# A nanobody against a Nocardioides universal stress protein

The target, a universal stress protein from Nocardioides, or possibly one domain of it: MGSERSVFELGRDGPRTIVVGVDGSTSSMRAGAYAAGLARRQSSELVVVFARHIGLDAAVAPEAAIPSAMEAQDAVEAELRASLWQAPWAVEARLEVRRGHPKEVLAAVATETTAGLIVLGSSRAAAYLRPGGPLPVQLMRMRRWPVSVVP

The starting binder, a nanobody (VHH): QVQLQESGGGLVQAGGSLRLSCAASGGTVSRYDMGWFRQAPGKEREFVAASLAIGGGTYYADSVRGRFTISRDNAKNTVYLEMNSLKPEDTAVYYCAAADPSTSMGPRPSGFPFWGQGTQVTVSS

Predicted complex (target, then binder):
């Protein structure tokens, strides 16, 4: 049915919409800054995505860690909203906050916005040892979007 | 879906005060990011103030910070813009707007799908 909706075409300028995934980690926030710079240079729309989720990596954590993880996510969301509203962006930007697994949320937003690029921060080495791999690898395996990883 | 109606506009002398009201129906203001925008003749619609549904933050354009205050009355399903120390530059049609906080474009008018019809504010010198 739906693979015909690619916005990225051979011989055109770069992506018109750039999706960046952020989770509050240092690398994800650097990815946000990098994506904003790309969007500005290309006159692209920037879609900042924050997926609220206690991931499978947290499944081995003690039950007592769940409230602290939720508090950390609340703080990240508040910071992102404040940034969007406090200062004019040099680029056309919006924030998408959704509950769900990061892969599923990013894929849904990238599909809905017809994104030409997904930007993510780098993952910890432990994530690369899992069979599914870290989030950027999971998205690259879908073969629907270019993926950039920012260290 | 949510419908918005502004009131309280009028003619006021420079230095004066005015309070605008935005009554909502078909939706609950507490669930929306609520904004005030204004448009002077020949100019683009510009952001004035916002009250966010999530986190409760309020934000103001630099030109009005310290003089205007946005507030909500959930019992009356109404949002207000209290305008003090008014200047002739504040003359415009003022619009109330609402947006779903799950998809936020910040202070850009294009991020607000729901709008009132506007109320005229004229500040004389």
């Amino acid at each position: 049915m739906g693979s015909e909706r690619s916005v990225f075409e051979l011989g055109r300028d770069g992506p018109r919409t750039i999706v960046v995934g952020v989770d509050g980690s240092t690398s994800s926030m650097r990815a946000g800054a990098y994506a904003a710079g790309l969007a500005r240079r290309q006159s692209s729309e920037l879609v900042v995505v924050f997926a609220r989720h206690i991931g499978l990596d947290a499944a081995v954590a003690p039950e007592a860690a769940i409230p602290s993880a939720m508090e950390a996510q609340d703080a990240v969301e508040a910071e992102l909203r404040a940034s969007l509203w406090q200062a004019p962006w040099a680029v056309e930007a919006r924030l998408e906050v959704r509950r769900g697994h990061p892969k599923e949320v990013l894929a849904a937003v990238a599909t809905e916005t017809t994104a030409g690029l997904i930007v993510l921060g780098s993952s910890r080495a432990a994530a690369y040892l899992r069979p599914g791999g870290p989030l950027p690898v999971q998205l690259m395996r879908m073969r629907r979007w270019p993926v950039s990883v920012v260290p | 879906q949510v419908q918005l109606q502004e009131s309280g506009g009028g003619l006021v002398q420079a230095g004066g005060s005015l309070r605008l009201s935005c009554a909502a129906s078909g939706g609950t203001v507490s669930r929306y990011d609520m904004g005030w925008f204004r448009q002077a003749p020949g100019k683009e619609r510009e952001f004035v103030a916002a009250s966010l549904a999530i986190g409760g933050g309020t934000y103001y354009a630099d030109s009005v910070r310290g003089r205007f205050t946005i507030s909500r009355d959930n019992a009356k399903n109404t949002v207000y813009l209290e305008m003090n120390s008014l200047k002739p530059e504040d003359t415009a049609v003022y619009y109330c707007a609402a947006a779903d906080p799950s998809t936020s474009m910040g202070p850009r008018p294009s991020g607000f799908p729901f709008w009132g019809q506007g109320t005229q504010v004229t500040v004389s010198s």

Residues are numbered sequentially along each chain, without an antibody numbering scheme. No binding was measured; all structures and outcomes here are computed predictions.

The site comprised a helical stretch of the target bearing E77, R81, L84, W85 and Q86, a loop including W89, V91 and E92, and a strand from A93 to V97. The binder's CDR3 ran alongside that strand, while side chains from CDR2, CDR3 and the framework gathered around target W85. Each round tested one edit against the baseline, the best design up to that point.

## Round 1: Y59->D

Following Y59->D, the binder was predicted to bind much more weakly. In CDR2, Y59 had rested against target W85 and Q86, but the aspartate variant could not be placed with confidence. A short, charged side chain was probably a poor substitute for a broad ring beside tryptophan.

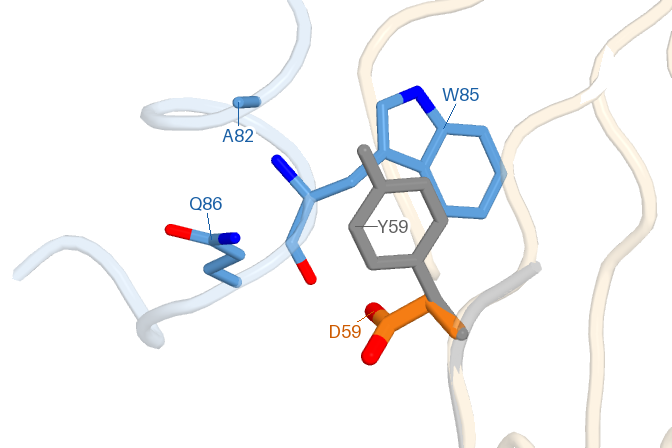
Y59->D laid onto the earlier pose near target A82, W85 and Q86, with the old side chain gray, the new one orange and target residues blue. Only one of the repeated predictions is pictured each time, with dashes for its possible hydrogen bonds; the discussion ignores those that don't recur across predictions.

## Round 2: P101->N

P101->N left the baseline as the better predicted binder. The backbone of this CDR3 residue formed a hydrogen bond to target R81 both before and after, so the contacts did not explain the decline. Proline's ring restricts the backbone and may have helped hold the loop in shape.

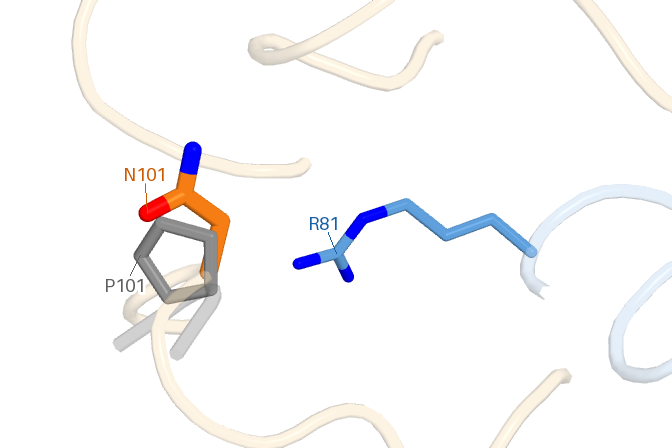
P101->N beside target R81.

## Round 3: L52->Y

Predicted binding with L52->Y worsened sharply. Leucine in CDR2 had supplied a nonpolar contact to target W85, whereas tyrosine yielded no reliable binding geometry. Aromatic rings often pair well with tryptophan, but this one may have been too large for the space.

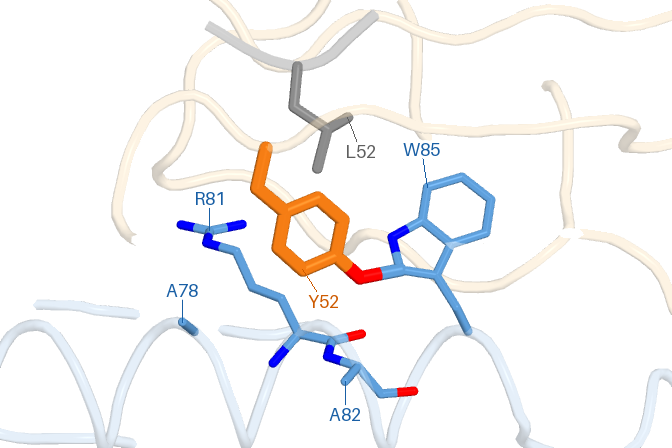
L52->Y with target A78, R81, A82 and W85.

## Round 4: L52->R

The L52->R variant was judged a severely impaired binder in the prediction. The leucine contact with target W85 again gave way to an uncertain complex. Arginine may also have been repelled by target R81, but the result shared with tyrosine suggested a simpler need for a compact, nonpolar side chain.

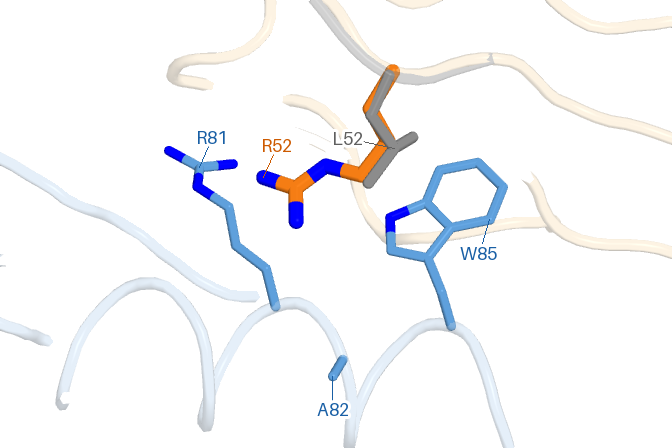
L52->R laid onto the earlier pose near target R81, A82 and W85.

## Round 5: F112->Y

After F112->Y, expected binding was far weaker. F112 in CDR3 had lain against target W85, and the added hydroxyl left the binder without a dependable placement. A hydroxyl is costly to bury without a hydrogen-bond partner, and this one may have lacked either a partner or room.

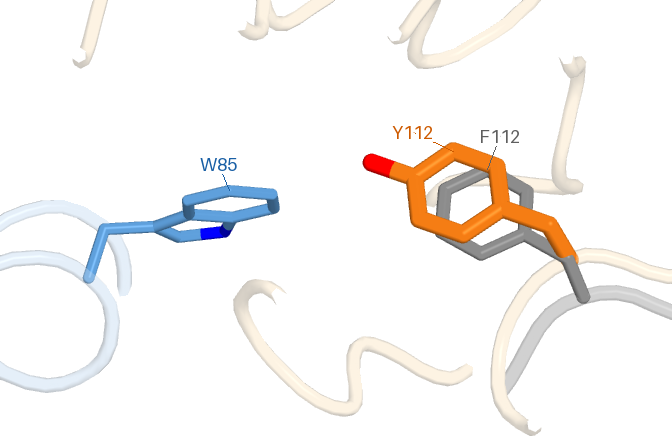
F112->Y beside target W85.

## Round 6: I54->V

With I54->V, the baseline was outperformed in predicted binding, and the edit was carried forward. Isoleucine and valine at this CDR2 position both leaned on target R81, so the contacts offered no clear reason for the gain. Valine keeps the branched, nonpolar shape with one carbon fewer, which perhaps fitted more easily against the arginine.

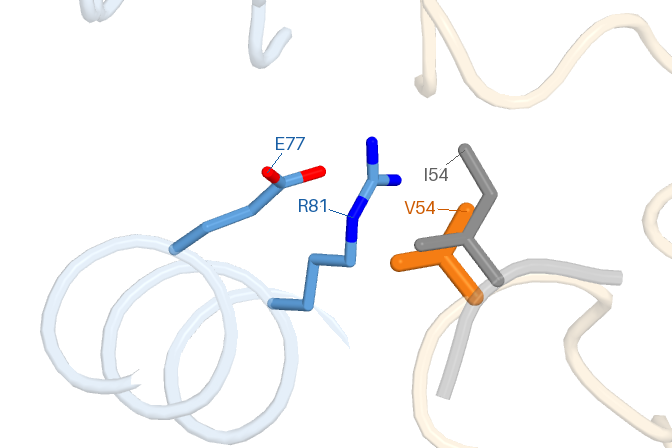
I54->V with target E77 and R81.

## Round 7: S102->D

Modelled binding with S102->D improved, and the edit joined V54 in the baseline. Serine in CDR3 had made a backbone-to-backbone hydrogen bond with target V97. Aspartate preserved it and added a salt bridge to target R81. It also came close to the like charge of target E77, but the attraction apparently outweighed that repulsion.

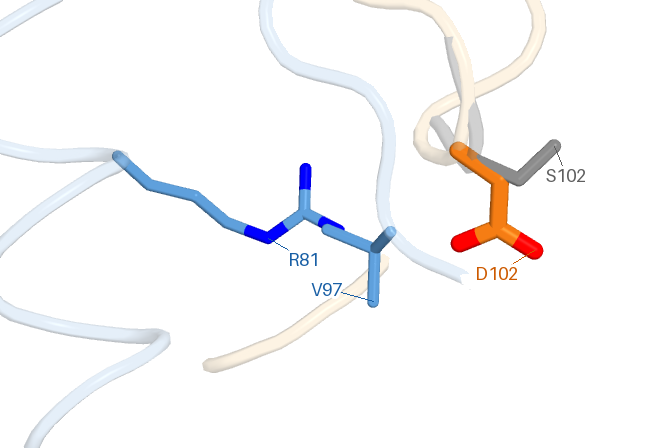
S102->D with target R81 and V97.

## Round 8: P107->Y

The prediction classed the P107->Y variant as a much poorer binder. P107 in CDR3 had pressed against target W85; with tyrosine, no convincing complex emerged. The edit added bulk and released a backbone constraint, and either could have disturbed the fit.

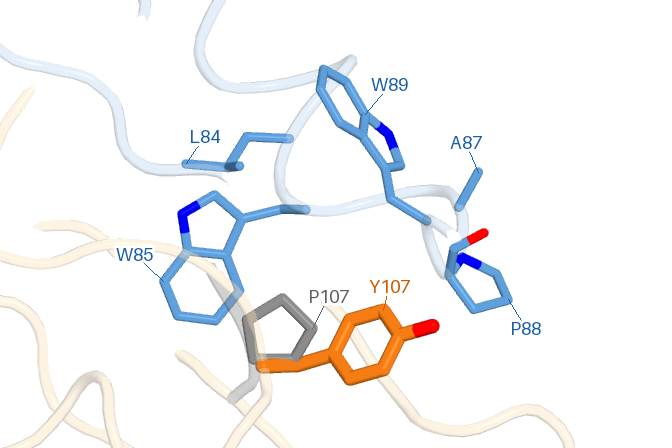
P107->Y laid onto the earlier pose near target L84, W85, A87, P88 and W89.

## Round 9: G106->L

Following G106->L, computed binding fell steeply. The CDR3 glycine had only grazed target L84 and W85, and leucine left the binder's position unresolved. Light contact need not mean spare room: glycine may have allowed a close approach, or a backbone turn that other residues adopt poorly.

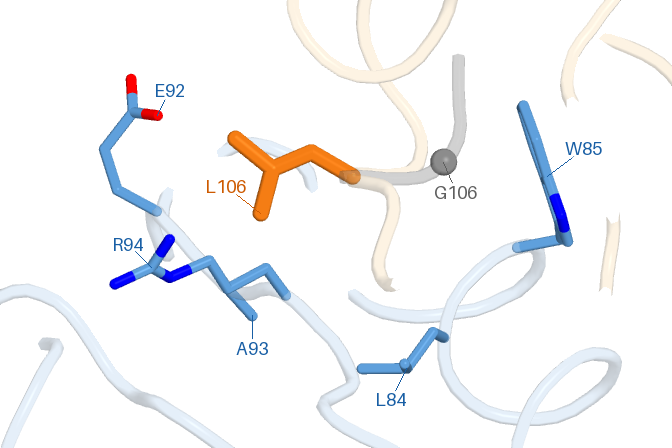
G106->L with target L84, W85, E92, A93 and R94.

## Round 10: S104->E

S104->E left the baseline far ahead in predicted binding. S104 in CDR3 had hydrogen-bonded to target W85 and paired its backbone with that of target L95, linking the helix and strand sides of the site. Glutamate gave no trustworthy arrangement, plausibly because a longer, charged side chain could not fit between them.

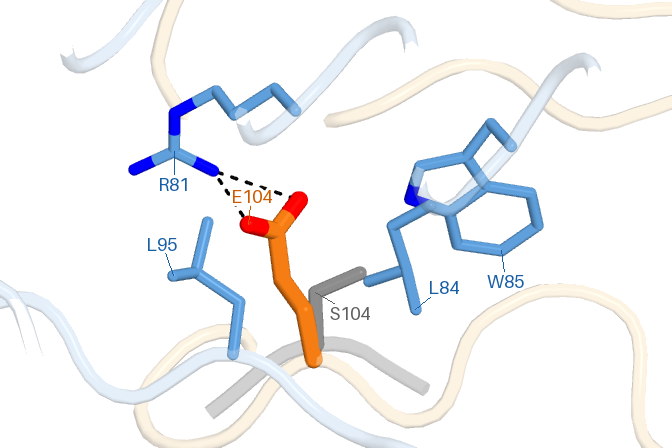
S104->E with target R81, L84, W85 and L95.

## Round 11: D102->A

Expected binding with D102->A worsened, so aspartate stayed. Alanine retained the backbone hydrogen bond to target V97 but lost both the salt bridge to R81 and the unfavorable proximity to E77. Since serine and alanine each fell short of aspartate while making the same backbone bond, the carboxylate was the likely source of the advantage.

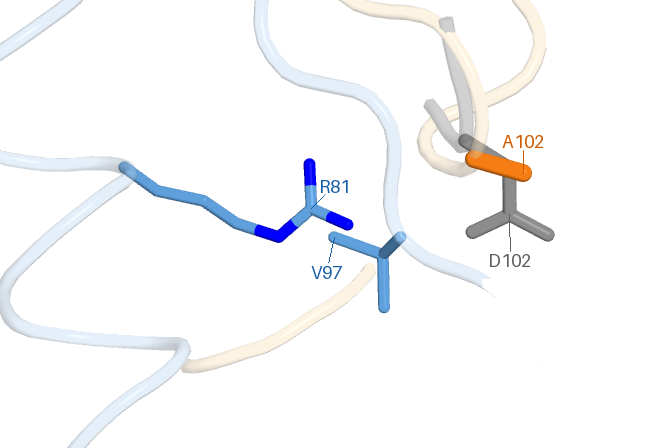
D102->A with target R81 and V97.

## Round 12: P107->V

The verdict on P107->V was a large loss of predicted binding. Proline's contact with target W85 had no reliable counterpart in the variant, whose placement was uncertain. Valine is nonpolar and close to proline in size, so bulk alone seemed insufficient to explain the results here. Both substitutions pointed to the ring's shape or its backbone constraint.

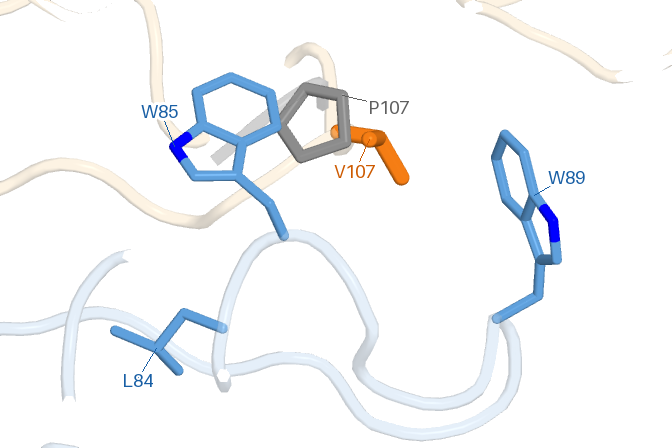
P107->V with target L84, W85 and W89.

## Round 13: D33->Y

After D33->Y, the binder was expected to hold the target far more weakly. D33 in CDR1 had made only marginal contact with target R81 and W85, yet the tyrosine variant found no well-defined binding mode. Those contacts explained little. The ring may have crowded its neighbors, or the negative charge may have been useful near R81.

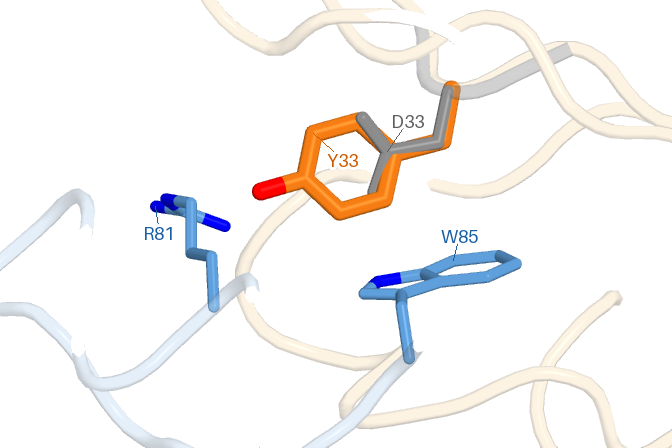
D33->Y laid onto the earlier pose near target R81 and W85.

## Round 14: S104->Y

Against S104->Y, the baseline remained much the stronger binder in the model. Serine's hydrogen bonds to target W85 and L95 were replaced by an interface too uncertain to interpret. Tyrosine also carries a hydroxyl, but much farther from the backbone. Together with glutamate, it suggested that this position needed a small side chain.

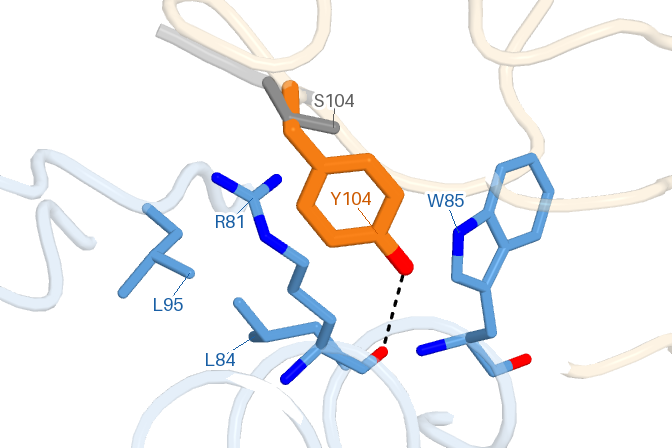
S104->Y with target R81, L84, W85 and L95.

## Round 15: M105->L

Computed binding with M105->L worsened greatly. In the baseline, this CDR3 methionine lay against target E92 and R94; the leucine variant could not be positioned reliably. Both residues are hydrophobic, but a flexible, unbranched chain may have followed those long target side chains better than a forked one.

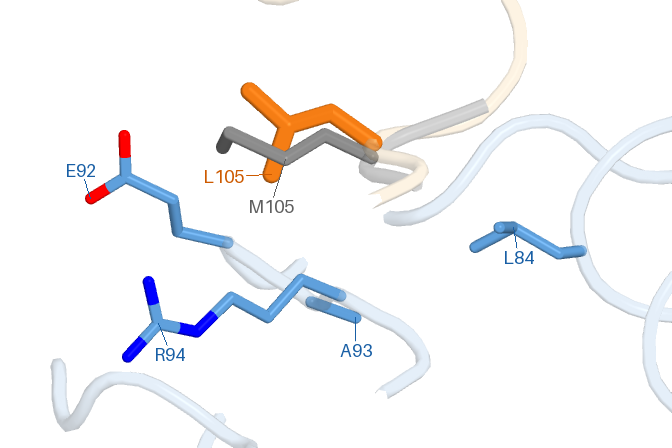
M105->L with target L84, E92, A93 and R94.

## Round 16: R108->H

The R108->H variant was predicted to be a heavily impaired binder. In the baseline, R108 of CDR3 hydrogen-bonded to the backbone of target V91 and rested against E92. Histidine produced no credible complex. Being shorter and usually uncharged, it probably could neither reach that backbone nor complement the nearby glutamate as well.

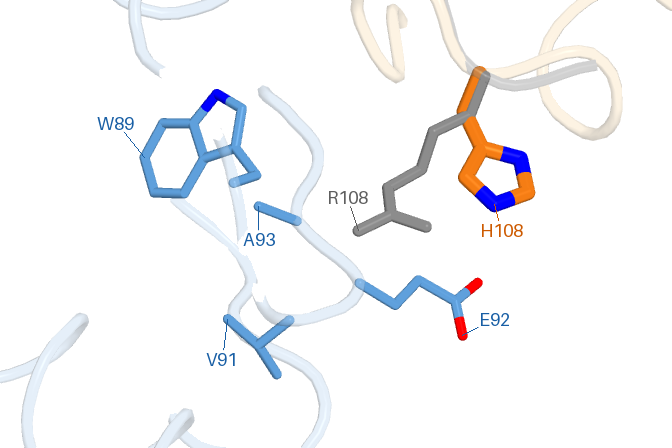
R108->H with target W89, V91, E92 and A93.

## The resulting design

The best design overall carried I54->V and S102->D: QVQLQESGGGLVQAGGSLRLSCAASGGTVSRYDMGWFRQAPGKEREFVAASLAVGGGTYYADSVRGRFTISRDNAKNTVYLEMNSLKPEDTAVYYCAAADPDTSMGPRPSGFPFWGQGTQVTVSS

It was predicted to bind far better than the starting nanobody, although confidence in its modelled interface was only moderate.

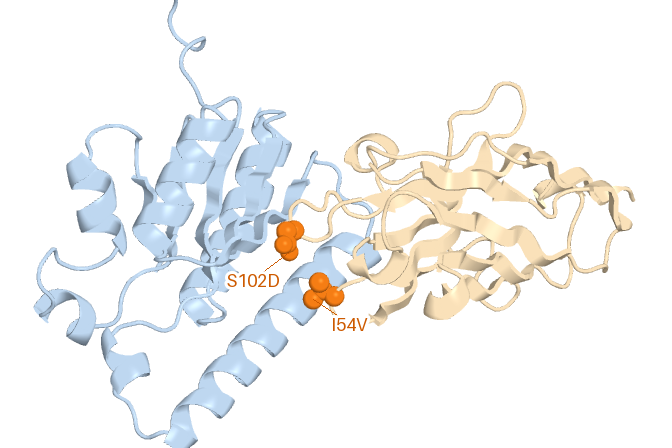
The whole final complex, with the target pale blue, the binder pale orange and the side chains that differ from the start as orange spheres.

## What this target wants from a binder

The predictions favored a close, largely nonpolar enclosure for target W85, formed by binder F47, A50, L52, Y59, P107 and F112. F47 and A50 were not varied. The other positions did best with leucine at 52, tyrosine at 59, proline at 107 and phenylalanine at 112.

Along the target strand, the favored designs kept backbone hydrogen bonds from binder 102 to V97 and from binder 104 to L95. They had a small serine at 104, flexible methionine at 105, glycine at 106 and a long arginine at 108 reaching the target loop. Around target R81, the predictions preferred valine at binder 54, proline at 101 and aspartate at both 33 and 102, the latter forming a salt bridge despite nearby target E77.

They disfavored added bulk or charge around target W85, replacement of either tested CDR3 proline, and even the conservative-looking F112->Y and M105->L. The predicted gains came from a small trim and a complementary charge, both beside target R81.